# Designing a minibinder for an Aip3p/Bud6 domain protein

The target is an Aip3p/Bud6 N-terminal domain-containing protein from Agaricomycetes fungi, or possibly one domain of it. Its site lies across helices that mix hydrophobic side chains with polar and charged ones.

Target sequence: MQQPPPYDSVGQNSVMRSSARWAKPSPIITSSLQYTPPPSPADVPTAVSTLLGLTKQLQEVLRLWSVHQATESQVSDAYILVGLQFNATVNAFARHNVDMSDLFSIPTELRTVLETCLGEEQSPRTLDKYMPEIRMVLYNLLQGLQSKQAPYRKSMEAHHRGAEAARWTMSPVMEEFRRRSGGRSG

Starting 63-residue minibinder: DDLAYIIRLLRNGDDENSGEIIRAVRRVVERLERELRNTSDEEEREEIRWAIASAEYLIELLS

The two are predicted to dock like this:
């Protein structure tokens, strides 16, 4: 049940399908088709937290693979989730005018090291061989995400000034936000 | 700043110091948690939470 027929796995080689949908260079900020309310101020921190959580899940599945408690397909599935969330994170930052193009190589770098690892003997020794390179990719991801805090903060400050100017004519969402931020409640 | 510097040190690949680095990052977390308790501005609190999450993630990578 785990595997479809081994039709394409005649060789035991890791046919990691290139089904991962990776951040193309074009950031997806073309939301003119999506007529939606302004984005929530919290969507970037949530996206970042979710992305980091999925990379932790990927590492655990890879560890389980090394001890024969998870399959290569399960590792691939976990990687696909990381990729989907990476794209969601790019979109979240783009809605706040924060460019993530300096990080677009991360999903490919991660996929490459994972494919190389999965193509070797399924063992803890193989994982130990590739774990330093996996960690390096994840250090670069973390550093890149951290570097986005300042631009994100500036975007939030600019957004707040705009909302203040239009507060008396705005939606209930902005009124609730104003009330939550203490709105001069002494 | 401190996290960016620590991450650069780790990219140079000195695993012999990981125990010391973990303890240093843990102290940064404790300081940030105190700062969070003393901060009322929600935007500043969110930044501190992001830094804490990043530091805790780094500890897990080192472990």
């Amino acid at each position: 049940m785990q595997q479809p027929p081994p039709y394409d796995s005649v060789g035991q080689n890791s046919v990691m399908r290139s089904s991962a949908r990776w951040a193309k260079p074009s950031p997806i900020i073309t939301s003119s088709l999506q007529y939606t309310p302004p984005p929530s101020p919290a969507d970037v921190p949530t996206a970042v937290s979710t992305l980091l959580g999925l990379t932790k899940q990927l590492q655990e599945v890879l560890r389980l693979w090394s001890v024969h408690q998870a399959t290569e397909s399960q590792v691939s599935d976990a990687y696909i989730l990381v990729g989907l969330q990476f794209n969601a994170t790019v979109n979240a930052f783009a809605r706040h005018n924060v460019d993530m193009s300096d990080l677009f190589s991360i999903p490919t770098e991660l996929r490459t090291v994972l494919e190389t690892c999965l193509g070797e003997e399924q063992s803890p020794r193989t994982l130990d061989k590739y774990m330093p390179e996996i960690r390096m990719v994840l250090y670069n991801l973390l550093q890149g995400l951290q570097s986005k805090q300042a631009p994100y903060r500036k975007s939030m400050e600019a957004h707040h000034r705009g909302a203040e100017a239009a507060r008396w004519t705005m939606s209930p969402v902005m009124e609730e936000f104003r009330r939550r931020s203490g709105g001069r409640s002494g | 700043d401190d996290l960016a510097y620590i991450i650069r040190l780790l990219r140079n690949g000195d695993d012999e110091n990981s125990g010391e680095i973990i303890r240093a990052v843990r102290r940064v977390v404790e300081r940030l948690e105190r700062e969070l308790r003393n901060t009322s501005d929600e935007e500043e609190r969110e930044e501190i939470r992001w830094a804490i999450a990043s530091a805790e993630y780094l500890i897990e990578l080192l472990s």

All structures here are modelled, so every effect on binding is a prediction rather than a measurement. Each round alters the parent, the best design so far. Substitutions are always in the binder, and the residues they touch belong to the target.

## Round 1

Q: Binder Arg11 touches target Met136, Tyr139 and Asn140, Glu47 forms a salt bridge with Arg153, and Ala53 has no steady partner. What does Arg11Gln + Glu47Leu + Ala53Glu do?

A: It is expected to enhance affinity greatly, and becomes the parent. Gln11 keeps a hydrogen bond to Asn140, Leu47 lies against Tyr152 and Arg153, and Glu53 hydrogen-bonds to Ser49. Binder Glu44 takes over the salt bridge, so the trio plausibly adds packing without sacrificing charge pairing.

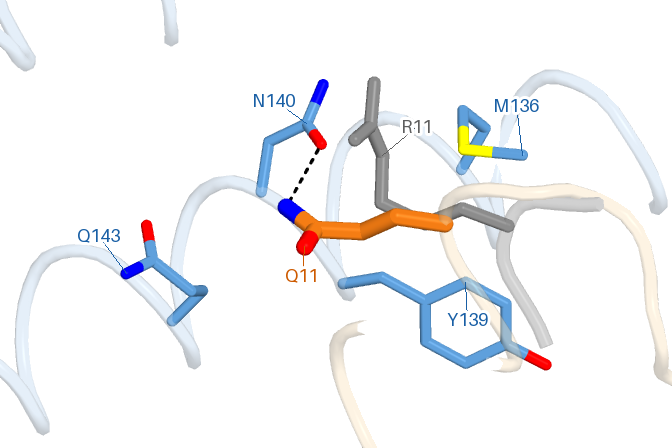
Arg11Gln, old side chain gray and new orange, with target Met136, Tyr139, Asn140 and Gln143 in blue. The close-ups each come from a single predicted structure, whose polar contacts are dashed; only those that persist from model to model count as bonds in the text.

## Round 2

Q: Binder Ile7 touches target Leu142 and Gln143, Leu10 touches Tyr139, and Leu61 meets Arg135, Leu138 and Tyr139. How does Ile7Phe + Leu10Arg + Leu61Phe fare?

A: The modelled interaction gets much weaker. All three keep their partners and Phe7 adds more, but binder Gln11 loses Asn140 and Gln143. Larger side chains may crowd this patch.

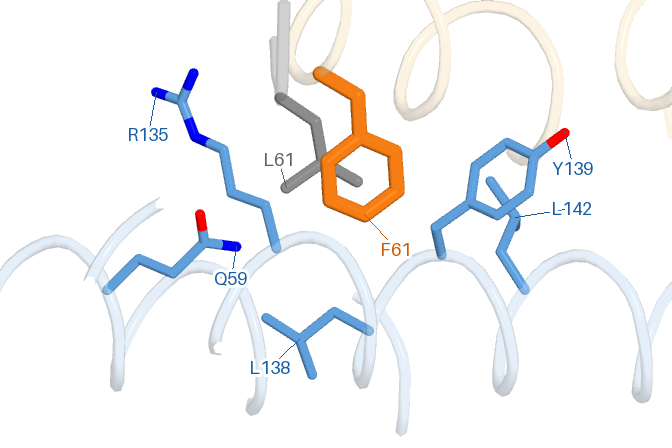
Leu61Phe beside target Arg135, Leu138 and Tyr139.

## Round 3

Q: Binder Leu10 rests on target Tyr139, while Gln11 and Glu53 hydrogen-bond to Asn140 and Ser49, respectively. What about Leu10Met + Gln11Val + Glu53Tyr?

A: The calculation strongly disfavors it. Met10 retains Tyr139, Val11 has no steady partner, and Tyr53 leans on Ser49 and Leu52. Both hydrogen bonds disappear, which probably contributes.

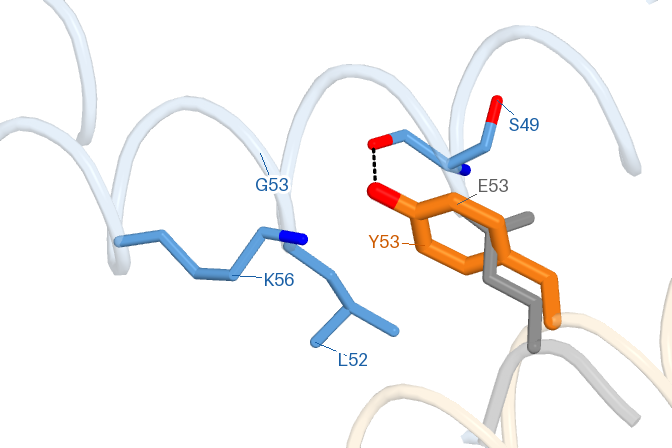
Glu53Tyr with target Ser49, Leu52 and Lys56.

## Round 4

Q: Binder Trp50 sits among target Val44, Val48, Phe93, Gln149 and Tyr152. Binder Glu44 pairs with Arg153, and Leu61 covers the Leu138 patch. What follows from Glu44His + Trp50Glu + Leu61Met?

A: It is expected to reduce affinity sharply, and no reliable complex emerges. Putting a carboxylate into a largely hydrophobic pocket is the likeliest cause, though it is not tested alone.

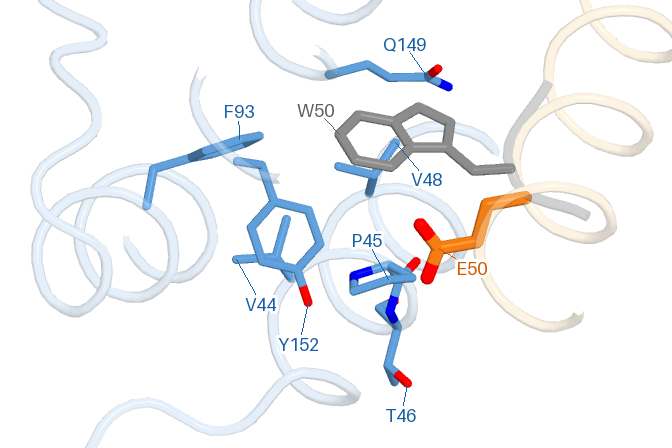
Trp50Glu, overlaid on the parent's pose, with target Val44, Val48 and Phe93.

## Round 5

Q: Binder Tyr57 touches target Leu52, Lys56 and Leu142 and hydrogen-bonds to Thr55. Glu43 meets Met156, while loop residue Asn17 has no steady partner. Where does Asn17Asp + Glu43Asp + Tyr57Asp lead?

A: To a much weaker modelled interaction, with the binder's placement uncertain. Burying aspartate's charge beside the target's leucines may be costly.

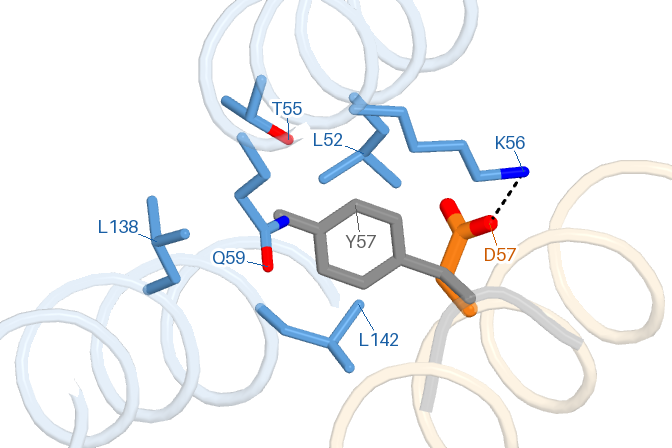
Tyr57Asp with target Leu52, Thr55, Lys56 and Leu142.

## Round 6

Q: Binder Leu3 grazes target Gln146, Ile7 contacts Leu142 and Gln143, and Glu44 pairs with Arg153. What happens with Leu3Ile + Ile7Ser + Glu44Tyr?

A: This is expected to hurt considerably. The binder shifts, Ile3 and Ser7 only brush Met174 and Gln143, respectively, and the salt bridge goes. Lost hydrophobic packing and charge pairing could both matter.

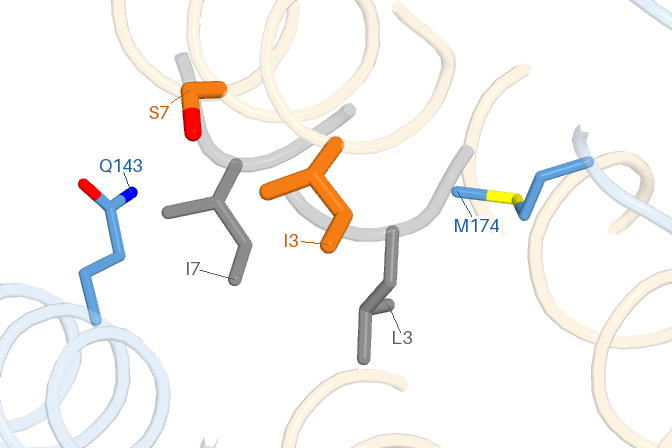
Ile7Ser and Leu3Ile with target Gln143 and Met174, the parent overlaid on the new pose.

## Round 7

Q: Binder Gln11 bonds to target Asn140, Trp50 occupies the Phe93 pocket, and Leu58 lies against Tyr139 and Leu142. How does Gln11Glu + Trp50Phe + Leu58Asp compare?

A: It is heavily disfavored by the calculation, which finds no convincing pose. Phenylalanine may underfill the pocket, while aspartate brings charge to a nonpolar contact.

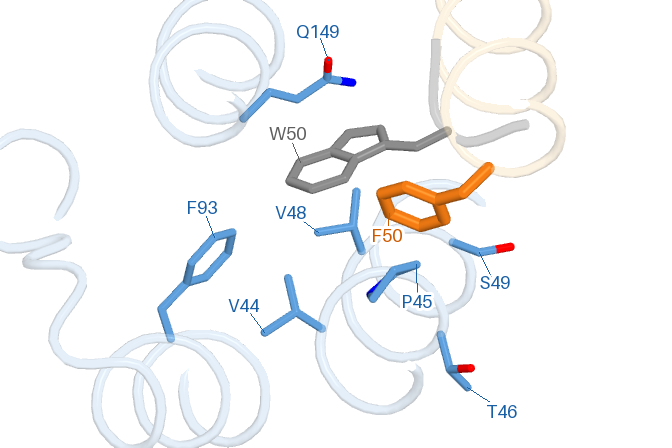
Trp50Phe, overlaid on the parent's pose, with target Val48, Phe93 and Gln149.

## Round 8

Q: Binder Glu44 pairs with target Arg153, Glu53 bonds to Ser49, and Leu62 skims Tyr139. What comes of Glu44Tyr + Glu53Pro + Leu62Ala?

A: Predicted affinity falls steeply. The salt bridge and hydrogen bond vanish, binder Leu47 loses Tyr152, and Trp50 loses Val48. Proline, lacking a backbone NH, may also distort helix 3.

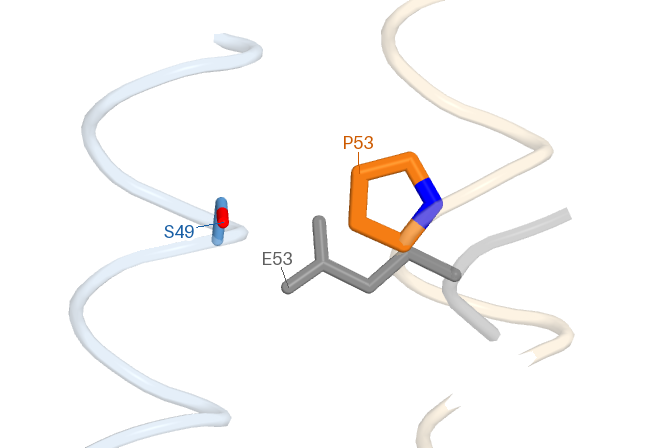
Glu53Pro beside target Ser49.

## Round 9

Q: Along helix 3, binder Trp50, Tyr57 and Leu61 cover the patches around target Phe93, Leu52 and Leu138. What does Trp50Tyr + Tyr57Leu + Leu61Ser change?

A: The modelled interaction gets far weaker, with no dependable pose. All three side chains shrink, probably giving up too much hydrophobic contact.

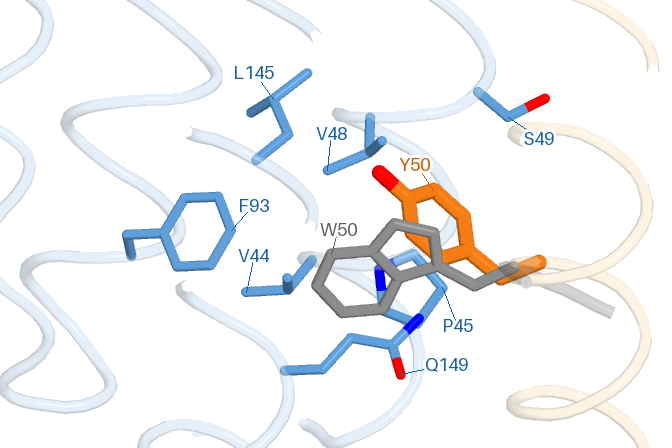
Trp50Tyr, overlaid on the parent's pose, with target Val48, Phe93 and Leu145.

## Round 10

Q: Binder Leu10 touches target Tyr139, Glu43 touches Met156, and Leu47 meets Tyr152 and Arg153. What about Leu10Val + Glu43Tyr + Leu47Glu?

A: It is expected to hurt. Val10 keeps Tyr139, and Tyr43 adds Pro41 and His160. Glu47 regains the Arg153 salt bridge at binder Glu44's expense and gives up Tyr152, suggesting that position 47 is better spent on packing.

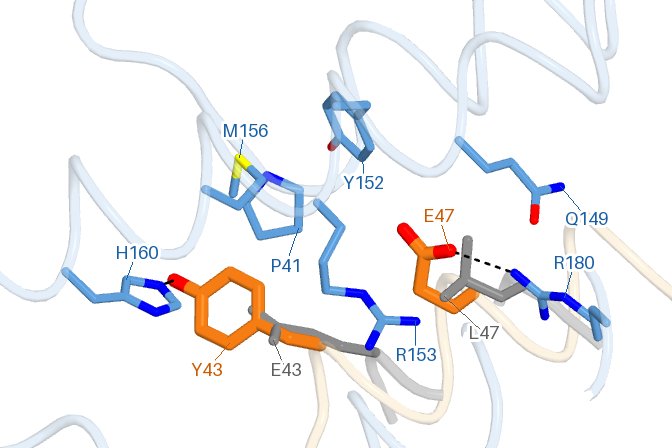
Leu47Glu and Glu43Tyr with target Pro41, Tyr152, Arg153, Met156 and His160.

## Round 11

Q: Binder Leu10 and Leu61 both contact target Tyr139, and Glu46 grazes Pro45. How does Leu10Lys + Glu46Asp + Leu61Phe fare?

A: The calculation disfavors it by a wide margin. Asp46 settles against Pro45 and Phe61 reaches Gln59, but the binder moves and its Gln11 loses Gln143. As in round 2, positive charge at 10 or bulk at 61 could be responsible.

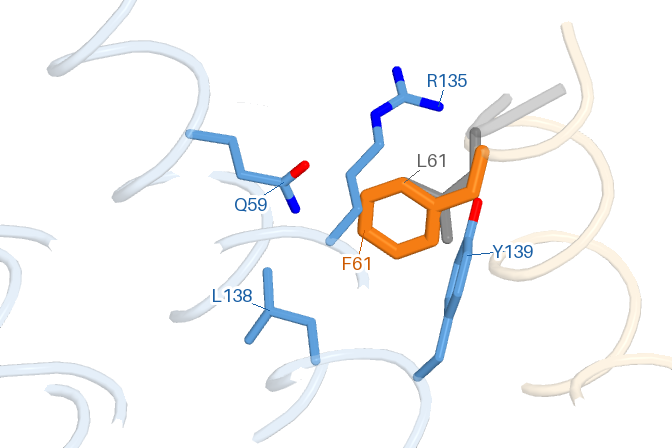
Leu61Phe with target Gln59, Leu138 and Tyr139, the parent overlaid on the new pose.

## Round 12

Q: Binder Glu46 lightly contacts target Pro45, as Ala51 does Gln149, and Ser54 does Leu142 and Gln146. What follows from Glu46Ala + Ala51Ser + Ser54Thr?

A: The modelled interaction gets stronger, making this the new parent. Ala46 rests on Pro45, Ser51 hydrogen-bonds to Gln146 and Gln149, and Thr54, with its extra methyl, meets Leu142. Binder Trp50 trades Tyr152 for Leu145, Glu53 gains Leu52, and Tyr57 bonds to Gln59. Together, these small side chains seem to seat helix 3 more snugly.

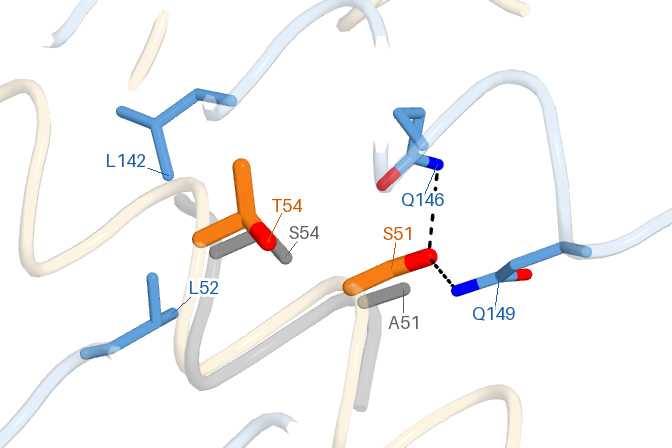
Ser54Thr and Ala51Ser with target Leu142, Gln146 and Gln149.

## Round 13

Q: Binder Leu10, Gln11 and Leu61 surround target Tyr139, with Gln11 bonded to Asn140. Where does Leu10Tyr + Gln11Leu + Leu61Trp lead?

A: It is expected to reduce affinity greatly. Trp61 hydrogen-bonds to Gln59, but Leu11 cannot keep the Asn140 bond. Binder Trp50 loses Leu145 and Thr54 loses Leu142, so the added bulk may loosen helix 3.

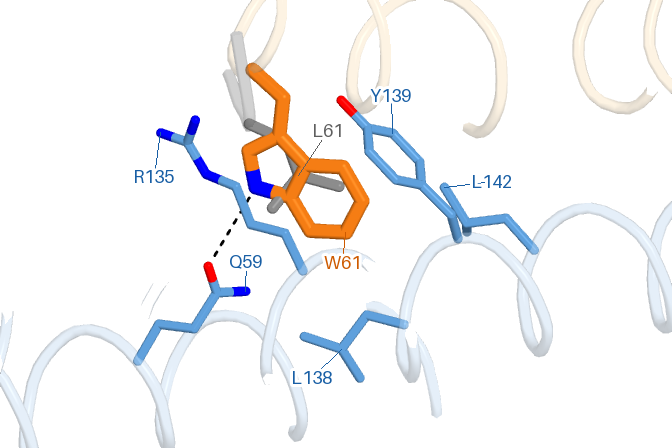
Leu61Trp with target Gln59, Leu138, Tyr139 and Leu142.

## Round 14

Q: Binder Ile7 touches target Tyr139, Leu142 and Gln143, Glu43 meets Met156 and bonds to His160, and Glu30 in helix 2 has no steady partner. What does Ile7Leu + Glu30Arg + Glu43Asp do?

A: Predicted affinity is about unchanged, and the parent stays. Leu7 trades Tyr139 for Gln146, Asp43 keeps both partners, and Arg30 remains unengaged. Preserving the chemistry at the interface probably explains the tie.

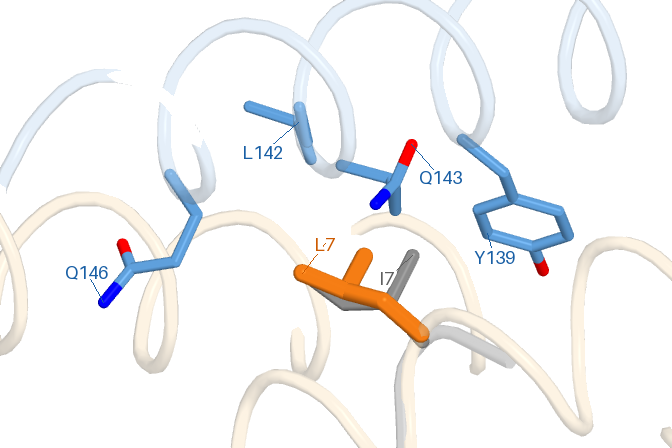
Ile7Leu with target Tyr139, Leu142, Gln143 and Gln146.

## Round 15

Q: Binder Arg8 brushes target Gln143, Glu43 bonds to His160, and Tyr57 spans Leu52, Lys56 and Leu142 while bonding to Thr55 and Gln59. What about Arg8Ser + Glu43Asp + Tyr57Asn?

A: The calculation has no clear preference, so the parent is kept. Asp43 loses His160, but Asn57 retains Leu142 and the Thr55 bond, and binder Leu61 gains Gln59 and a backbone hydrogen bond to Arg135. The ring appears dispensable here, hinting that charge mattered more than size in round 5.

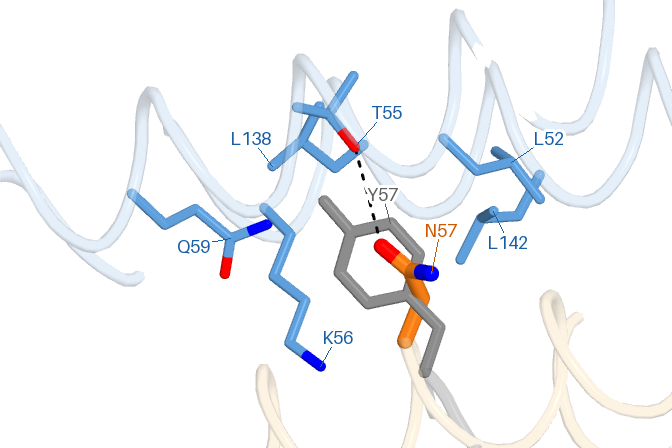
Tyr57Asn with target Leu52, Thr55, Gln59 and Leu142.

## Round 16

Q: Binder Arg8 skims target Gln143, Glu53 engages Ser49 and Leu52, and Leu58 covers Tyr139 and Leu142. How does Arg8Phe + Glu53Gly + Leu58Met compare?

A: It is expected to hurt badly. Phe8 and Gly53 make no lasting contact, and Met58 scarcely reaches Leu142. Beyond those losses, flexible glycine may destabilize the helix.

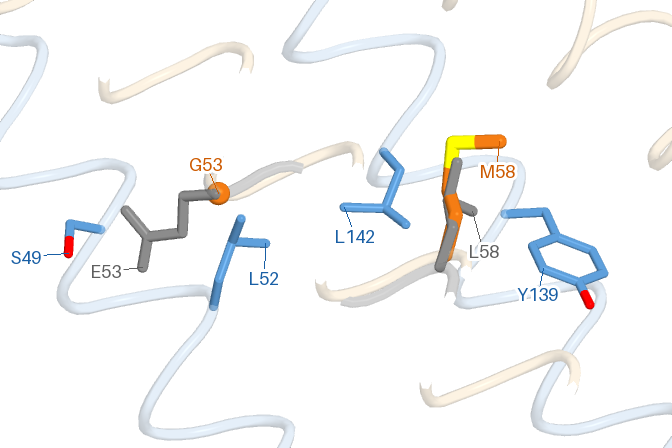
Glu53Gly and Leu58Met with target Ser49, Leu52, Tyr139 and Leu142.

## Round 17

Q: Binder Glu43 bonds to target His160, Glu44 pairs with Arg153 near the like-charged Glu157, and Ser51 bonds to Gln146 and Gln149. What comes of Glu43Asp + Glu44Leu + Ser51Ala?

A: The modelled interaction gets weaker. All those polar links disappear. Since Glu43Asp appeared in two neutral rounds, the substitutions at 44 and 51 are the likelier causes.

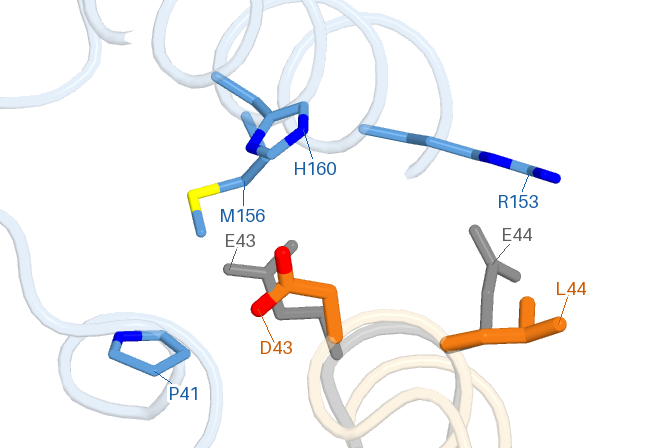
Glu43Asp and Glu44Leu with target Arg153, Met156 and His160.

## What the target wants

The best design comes from round 12. It carries Arg11Gln + Glu46Ala + Glu47Leu + Ala51Ser + Ala53Glu + Ser54Thr, has a confidently modelled interface, and is strongly favored over the start by the calculation.

Final sequence: DDLAYIIRLLQNGDDENSGEIIRAVRRVVERLERELRNTSDEEERALIRWSIETAEYLIELLS

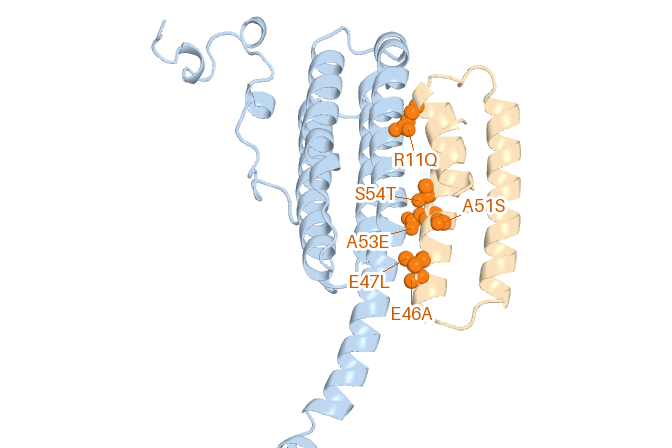
The final complex, target pale blue and binder pale orange, with side chains that differ from the start as orange spheres.

Substitutions always came in groups, so preferences at single positions are inferences. The predictions favor an interface carried by binder helix 3, with Trp50 in the hydrophobic pocket at target Phe93, Leu47 against Tyr152, and Leu58 and Leu61 beside Tyr139. Helix 1 completes that last patch with aliphatic side chains at 7 and 10.

Around this core, they favor matched polar partners: binder Gln11 with target Asn140, Glu44 with Arg153, Ser51 with Gln146 and Gln149, and Glu53 with Ser49. Small residues suit binder positions 46 and 54, while 43 accepts either acid and 57 accepts tyrosine or asparagine.

They disfavor designs with acids at binder positions 50, 57 or 58, smaller rings at 50, aromatics at 61 alongside long or bulky residues at 10, hydrophobic residues at 11 or 44, and proline or glycine at 53.